Student: The target is acylphosphatase: MEKAWAHLFIKGRVQGVFFRAFTRNVAVKLGLNGWVKNLYDGSVEAVFEGDKELIGQAIEHCRMGPPGAYVDDIEVTWEGYSGRERGFEVRY

The starting design is a 94-residue minibinder: MSIESLLEKLERIARRLQRLLNSGSLTLEDAVEIIRGAFRVQREIERKAKEEGVPLPQEYKELADKIDDLVVAFFEKQDDIDLMFRVLEEVAKE

In silico complex, binder last:
């Protein structure tokens, strides 16, 4: 089992559609740590840390998004696991 | 209705939701009705902005984000975020 840390920038109609809550729900169900927040440019920024394969599943859930969302693109940057994330947090 | 009038309607929805949440009197039935109303108004604003070829106003983004936060707070108090998404699926079909 390989662990990792992934940093996402999610673009599209992703604010005002409960994307942050959706992302937290996915992460918690998959046992991932990290956080999610809205950016001023209308995109969503997220971090997942944990099992690399489960992070991949979380990214695909984000690509689909909650009802009402429309994801144009997800920019992903992978890094090594450091254990720095505790739980999963919605940031404001 | 104009985008400006729809924004005023969306603002009234946000204020109603905030008031009911603050008072602790928000029922699930009321929340569903309010969410349905907000979804309709938001989609209408988006549709009109696209038809008119104008960007979505910053006020719209702020109101939509505020309503998101209030709805999440309500369903977190219910300890049932999954129910929130079932409600959203139902509302989005309209």
């Amino acid at each position: 089992m390989e662990k990792a840390w992934a940093h996402l920038f999610i673009k599209g109609r992703v604010q005002g559609v409960f994307f942050r809550a959706f992302t937290r729900n996915v992460a918690v169900k998959l046992g991932l740590n990290g956080w999610v927040k809205n950016l001023y440019d209308g995109s969503v920024e997220a971090v997942f840390e944990g099992d690399k394969e489960l992070i991949g599943q979380a990214i695909e859930h984000c690509r689909m998004g909650p009802p009402g969302a429309y994801v144009d693109d997800i920019e992903v940057t992978w890094e090594g696991y450091s254990g720095r994330e505790r739980g999963f947090e919605v940031r404001y | 209705m104009s985008i400006e009038s729809l924004l005023e309607k969306l603002e009234r929805i946000a204020r109603r939701l905030q008031r009911l949440l603050n008072s602790g009197s928000l029922t699930l039935e009321d929340a569903v009705e309010i969410i349905r109303g907000a979804f309709r108004v938001q989609r209408e604003i988006e549709r009109k902005a696209k038809e008119e070829g104008v960007p979505l106003p910053q006020e719209y983004k702020e109101l939509a984000d505020k309503i998101d936060d209030l709805v999440v707070a309500f369903f977190e108090k219910q300890d049932d975020i999954d129910l929130m998404f079932r409600v959203l699926e139902e509302v989005a079909k309209e």

How does it sit?

Tutor: Its second, third and fourth helices face the target. In helix 3, Asp68 hydrogen-bonds to the backbone of the target's Gly16, Val17 and Phe18 loop, while Asp65 and Asp69 pair with target Arg20. Glu46, in helix 2, pairs with target Arg13. Binder Val71 and Leu88 lie against target Phe18, and Phe85 against a target helix. Every structure and outcome here is computed, not measured.

Student: Take the starting design as the reference, and mutate its aspartate 65 to glutamate and aspartate 68 to glycine. They hold target Arg20 and Asn38, and the Phe18 loop, respectively. Which should bind more tightly, mutant or reference?

Tutor: The reference, by prediction. The mutant has no reliable placement on the target, so its contacts are unknown and neither mutation can be singled out.

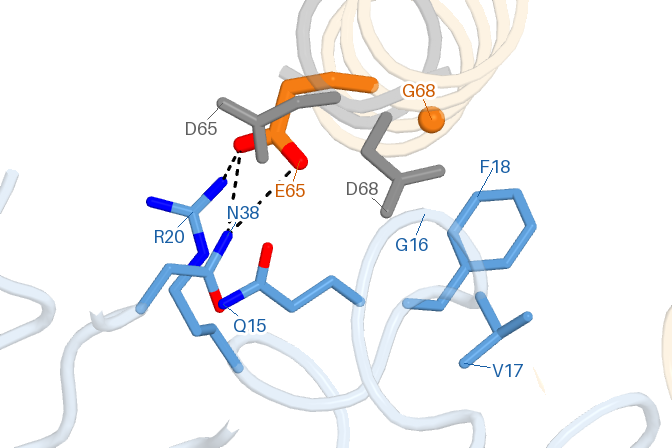
Aspartate 65 to glutamate and aspartate 68 to glycine near target Phe18, Arg20 and Asn38, with old side chains gray, new ones orange and target residues blue. In every panel, a dashed line is a polar contact in that particular model; the discussion ignores those that don't recur across predictions.

Student: Evaluate glutamate 46 to tryptophan with aspartate 69 to tryptophan. The old residues form salt bridges with target Arg13 and Arg20, respectively.

Tutor: Predicted binding probably matches the reference, which stays. Both bridges go, but the rings rest on target Arg13 and Tyr92. The binder shifts and gains contacts with target Tyr40, which may compensate.

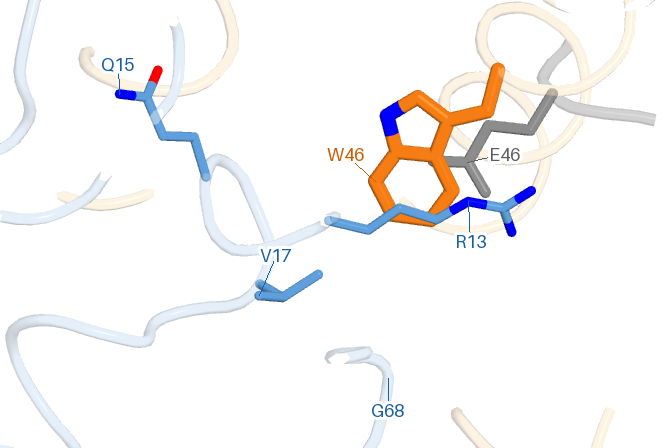
Glutamate 46 to tryptophan, beside target Arg13.

Student: What is the net effect of glutamine 42 to methionine and phenylalanine 85 to isoleucine? Gln42 bonds to target Gly16's backbone, and Phe85 covers target Ala21, Phe22 and Asn25.

Tutor: A predicted net loss. No dependable binding position emerges. Losing the hydrogen bond or the broad ring could each contribute.

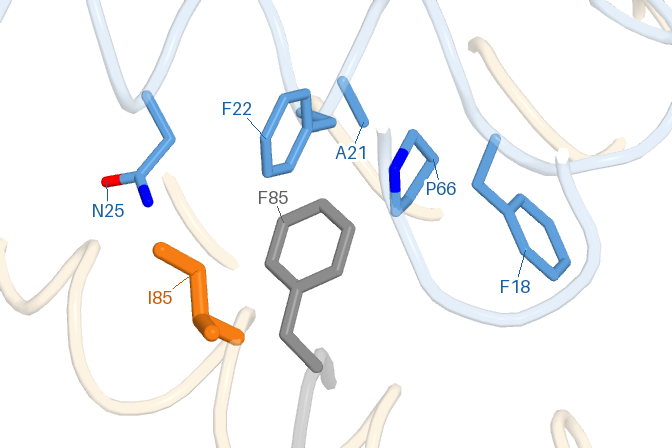
Phenylalanine 85 to isoleucine, near target Ala21, Phe22 and Asn25.

Student: Consider glutamate 46 to aspartate and aspartate 68 to serine, at the contacts with target Arg13 and the Phe18 loop. Do they raise, lower or preserve binding?

Tutor: They are predicted to preserve it, and the reference stays. Asp46 keeps the salt bridge. Ser68 touches target Phe18 without the backbone bonds, but binder Asp65 now bonds to target Gly16, perhaps making up for them.

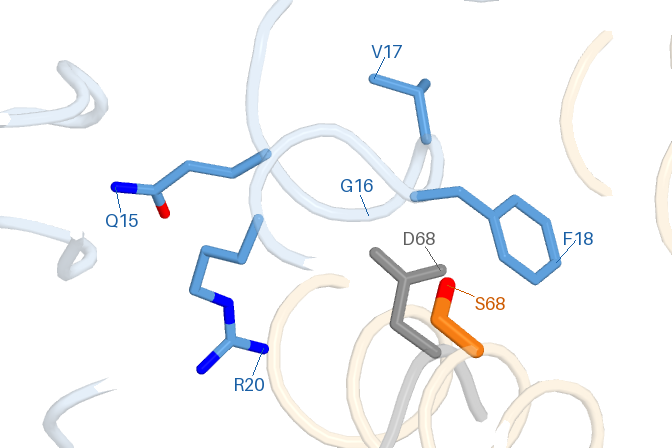
Aspartate 68 to serine, beside target Gly16, Val17 and Phe18.

Student: Is alanine 64 to serine an upgrade? This helix 3 alanine only grazes target Gly16.

Tutor: Yes, a predicted upgrade, and it becomes the reference. Serine also just grazes that glycine. Binder Val72 gains contact with target Phe18 while Gln42 loses its hydrogen bond, so the contacts offer no clear explanation.

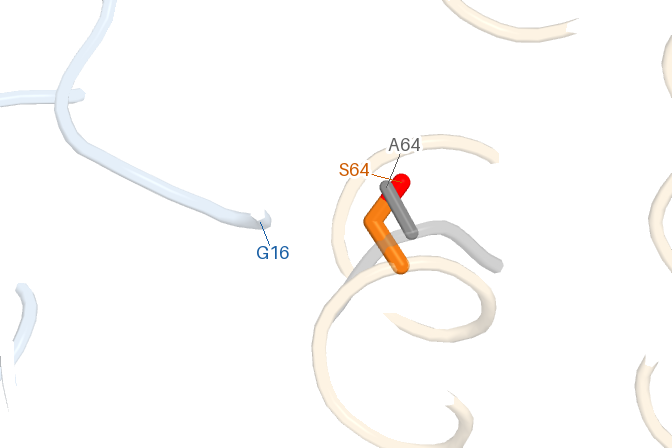
Alanine 64 to serine, near target Gly16.

Student: Compare the reference with aspartate 68 to glutamine plus methionine 84 to phenylalanine. Asp68 bonds to the target's loop backbone, and Met84, in helix 4, touches target Phe18. Which binds more tightly?

Tutor: The reference, by a wide predicted margin. Gln68 keeps the backbone bond to target Phe18 but loses Val17, and Phe84 still touches Phe18. The longer, neutral amide may suit the loop poorly, or the added ring may crowd it.

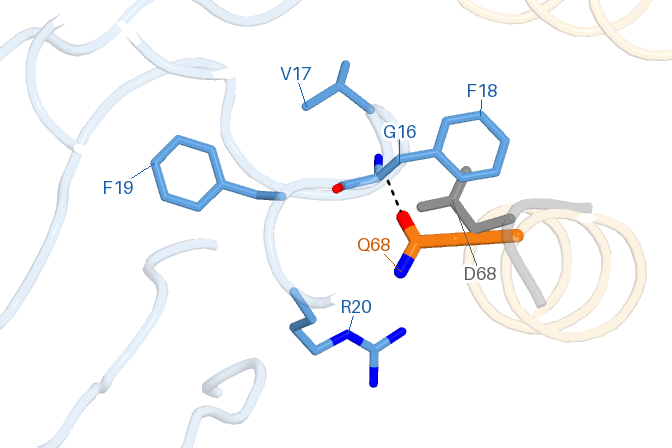
Aspartate 68 to glutamine, beside target Gly16, Val17 and Phe18.

Student: How does phenylalanine 39 to tyrosine with aspartate 68 to alanine fare? Both old residues lie against target Phe18, with Asp68 also bonding to the loop.

Tutor: It probably underperforms the reference in predicted binding. Tyr39 leaves target Phe18 and merely brushes Pro67. Ala68 keeps the packing on Phe18, but a methyl group cannot accept hydrogen bonds. Either loss could matter.

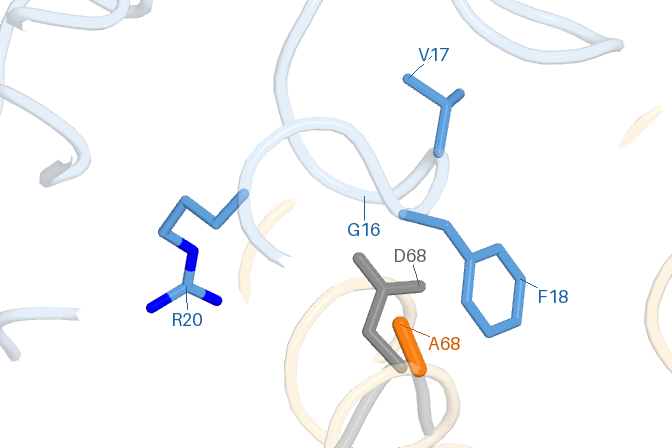
Aspartate 68 to alanine, near target Val17 and Phe18.

Student: What is the net effect of lysine 61 to tyrosine and aspartate 65 to glycine, both in helix 3? Lys61 skims target Gln15, Tyr40 and Gly42, while Asp65 holds target Arg20 and Asn38.

Tutor: A large predicted gain, making this the reference. Tyr61 settles on target Gln15 and Gly42, Gly65 bonds to target Arg20 through its backbone, and binder Gln58 bonds to target Tyr40's backbone. A flat ring and a neighbor without a side chain may let the helix nestle closer, though their shares cannot be separated.

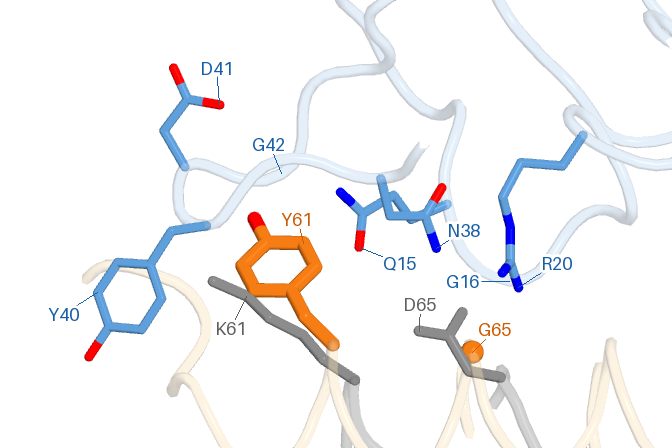
Lysine 61 to tyrosine and aspartate 65 to glycine, near target Gln15, Arg20 and Gly42.

Student: Consider valine 72 to histidine. The valine, in helix 3, rests on target Ala21. What happens to binding?

Tutor: The prediction lowers it sharply. Histidine touches the same alanine, so the contacts alone don't explain it. A larger, polar ring plausibly fits badly against that small nonpolar spot.

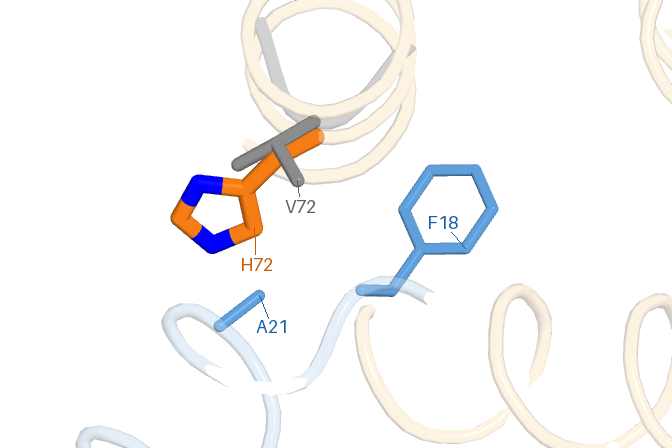
Valine 72 to histidine, near target Phe18 and Ala21.

Student: Is glutamine 42 to methionine with aspartate 68 to alanine an upgrade? Gln42 now hardly reaches target Gly16, while Asp68 bonds along that loop.

Tutor: No, it is a steep predicted downgrade. Met42 remains marginal, and Ala68 loses the loop bonds. The hydrogen bonds from binder Gln58 and Gly65 also disappear, suggesting that helix 3 sits less securely.

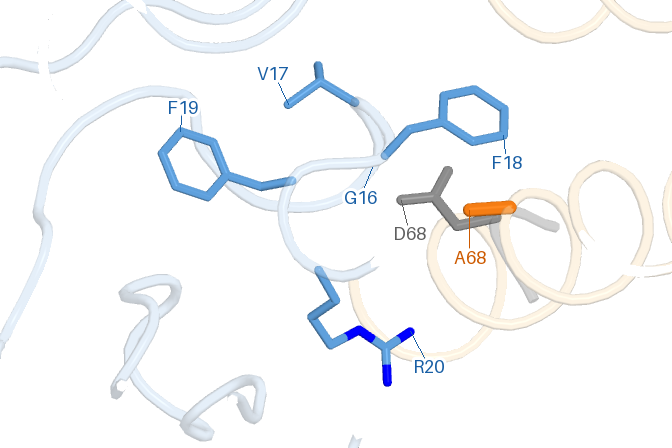
Aspartate 68 to alanine, beside target Gly16, Val17, Phe18 and Arg20.

Student: Compare the reference with lysine 66 to arginine plus leucine 88 to alanine. Lys66 has no lasting target contact, and Leu88 touches target Phe18 and Pro67. Which binds more tightly?

Tutor: Neither; they look equivalent in the predictions, so the reference stays. Arg66 also makes no lasting contact, and Ala88 still touches target Phe18. Contacts with target Pro67 and Asn25 fall away, apparently at little cost.

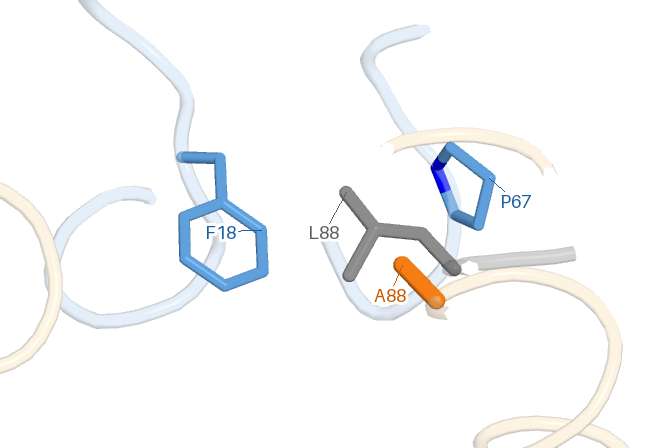
Leucine 88 to alanine, near target Phe18 and Pro67.

Student: Evaluate phenylalanine 39 to tryptophan with alanine 92 to valine. The old residues touch target Phe18 and Pro67, respectively.

Tutor: It probably outperforms the reference in predicted binding, and replaces it. Both new side chains reach target Gly68, while binder Phe85 gains target Phe18 and Leu88 gains target Val17. Glycine leaves room for close approach, so the added bulk may fill space there.

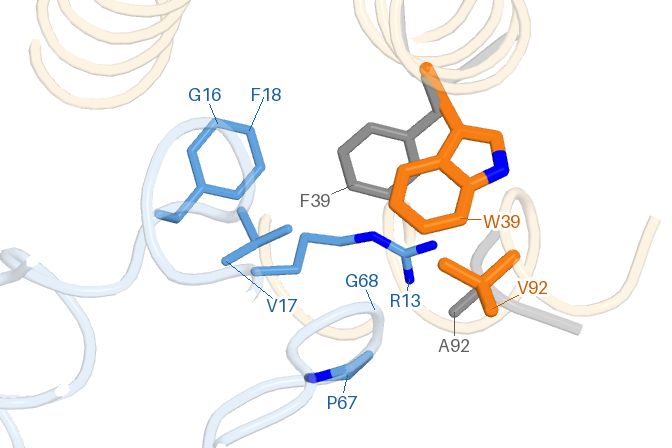
Phenylalanine 39 to tryptophan and alanine 92 to valine, near target Phe18, Pro67 and Gly68.

Student: What is the net effect of arginine 43 to tyrosine with methionine 84 to phenylalanine? Arg43 lies against target Arg13 despite their like charges, and Met84 touches target Phe18.

Tutor: A large predicted loss. Tyr43 makes no lasting contact. Phe84 stays on target Phe18, but binder Phe85 loses target Phe18 and Ala21, and Leu88 loses target Val17. Disturbed packing may outweigh any relief of charge repulsion.

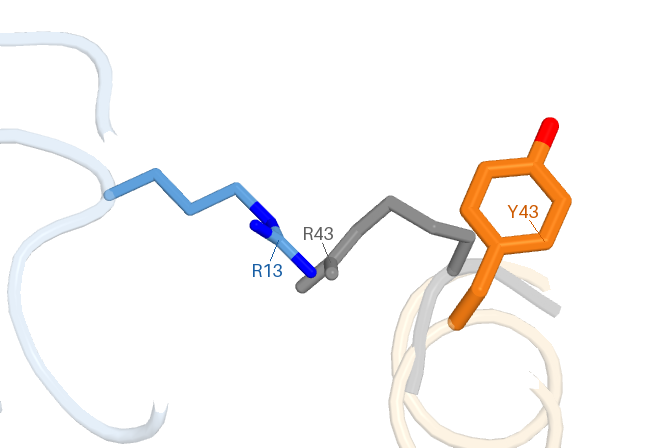
Arginine 43 to tyrosine, near target Arg13.

Student: Consider glutamate 46 to lysine with aspartate 82 to leucine. Glu46 pairs with target Arg13, while Asp82 only brushes target Asn25 and Lys29. Does binding rise, fall or hold?

Tutor: It is expected to fall greatly. Lys46 touches target Arg13 without a salt bridge, and both Arg43 and Leu82 lose target contact. Since the tryptophan and aspartate mutants at 46 held level, added positive charge is a likelier cause than the missing bridge alone.

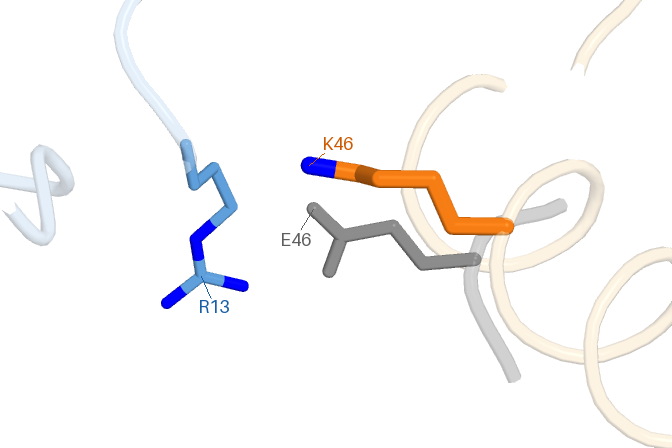
Glutamate 46 to lysine, beside target Arg13.

Student: Is arginine 43 to phenylalanine with valine 72 to alanine an upgrade? They touch target Arg13 and Ala21, respectively.

Tutor: No, a predicted downgrade. Phe43 finds no steady partner, and Ala72 scarcely reaches target Phe18 and Ala21. Binder Ile35 and Phe85 also lose target Phe18, so thinner nonpolar packing may be responsible.

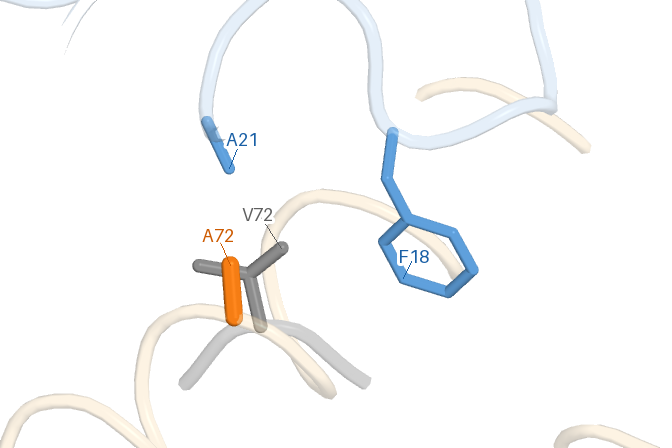
Valine 72 to alanine, near target Phe18 and Ala21.

Student: Compare the reference with tyrosine 61 to methionine plus serine 64 to asparagine. Tyr61 covers target Gln15 and Gly42, and Ser64 grazes target Gly16. Which binds more tightly?

Tutor: The predictions favor the reference. Met61 keeps target Gly42 but loses Gln15, while Asn64 presses on target Gly16. A flexible chain may cover less than the ring, or asparagine may crowd the loop.

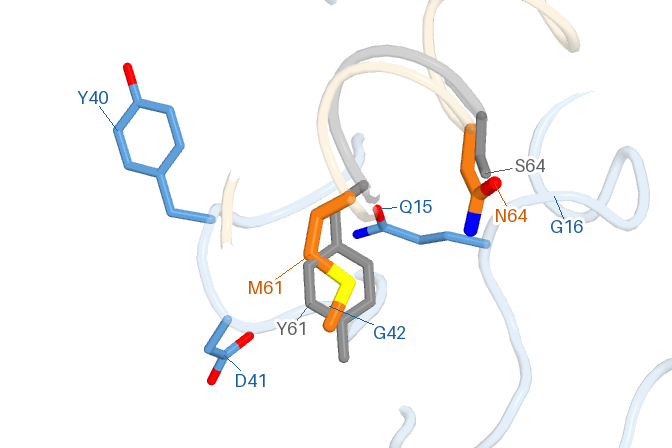
Tyrosine 61 to methionine and serine 64 to asparagine, near target Gln15, Gly16 and Gly42.

Student: Evaluate glycine 37 to alanine with aspartate 68 to isoleucine. Gly37, in helix 2, has no regular target contact, and Asp68 bonds to the Phe18 loop.

Tutor: It probably underperforms the reference in predicted binding. Ala37 still lacks a partner. Ile68 touches target Gly16, Val17 and Phe18 but cannot hydrogen-bond through its side chain, and nonpolar contact seems a poor substitute against polar backbone.

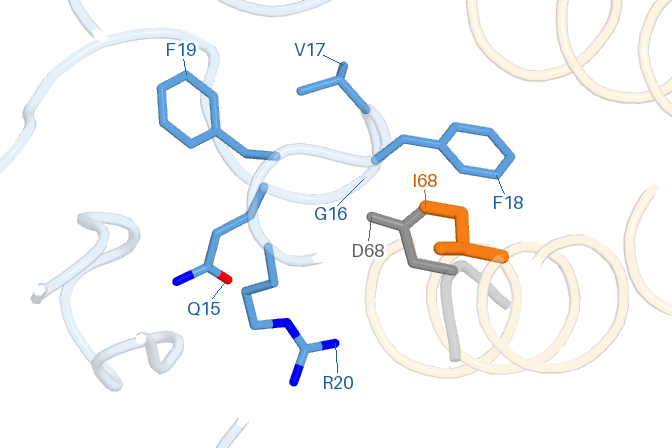
Glycine-rich loop aside, the close-up shows aspartate 68 to isoleucine beside target Gly16, Val17 and Phe18.

Student: Which design comes out best overall?

Tutor: The one carrying phenylalanine 39 to tryptophan, lysine 61 to tyrosine, alanine 64 to serine, aspartate 65 to glycine and alanine 92 to valine. It is predicted to bind far better than the start, with a confidently modelled interface.

Its sequence is: MSIESLLEKLERIARRLQRLLNSGSLTLEDAVEIIRGAWRVQREIERKAKEEGVPLPQEYYELSGKIDDLVVAFFEKQDDIDLMFRVLEEVVKE

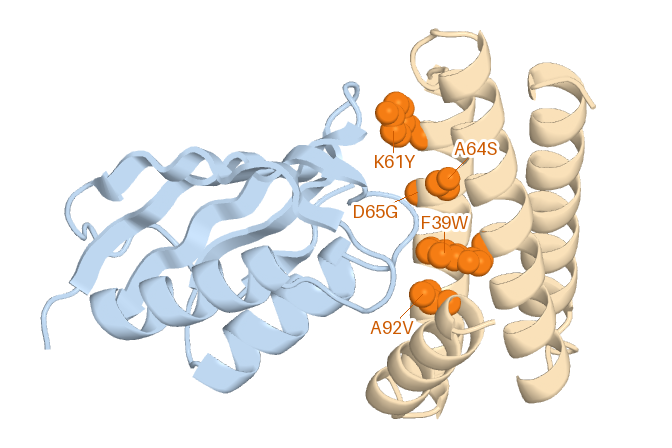
The final complex, with the target pale blue, the binder pale orange and side chains that differ from the start as orange spheres.

Student: What does this target want from a binder?

Tutor: The predictions favor aspartate at binder position 68, bonding to the backbone of target Gly16, Val17 and Phe18. Only serine held level there, in an earlier background and alongside another mutation. They favor nonpolar packing around target Phe18 and Ala21 from binder Ile35, Val71, Val72, Met84, Phe85 and Leu88, though 88 tolerated alanine.

They also favor Tyr61 with Gly65, against target Gln15, Gly42 and Arg20, a serine at 64, and Trp39 with Val92 over target Gly68. Binder Glu46 and Asp69 complement target Arg13 and Arg20, although these salt bridges appear replaceable.

The clearest thing to avoid is histidine at 72. On the weaker evidence of paired mutations, the predictions also disfavor lysine at 46, aromatic rings at 43 or 84, and glycine, glutamine or nonpolar side chains at 68.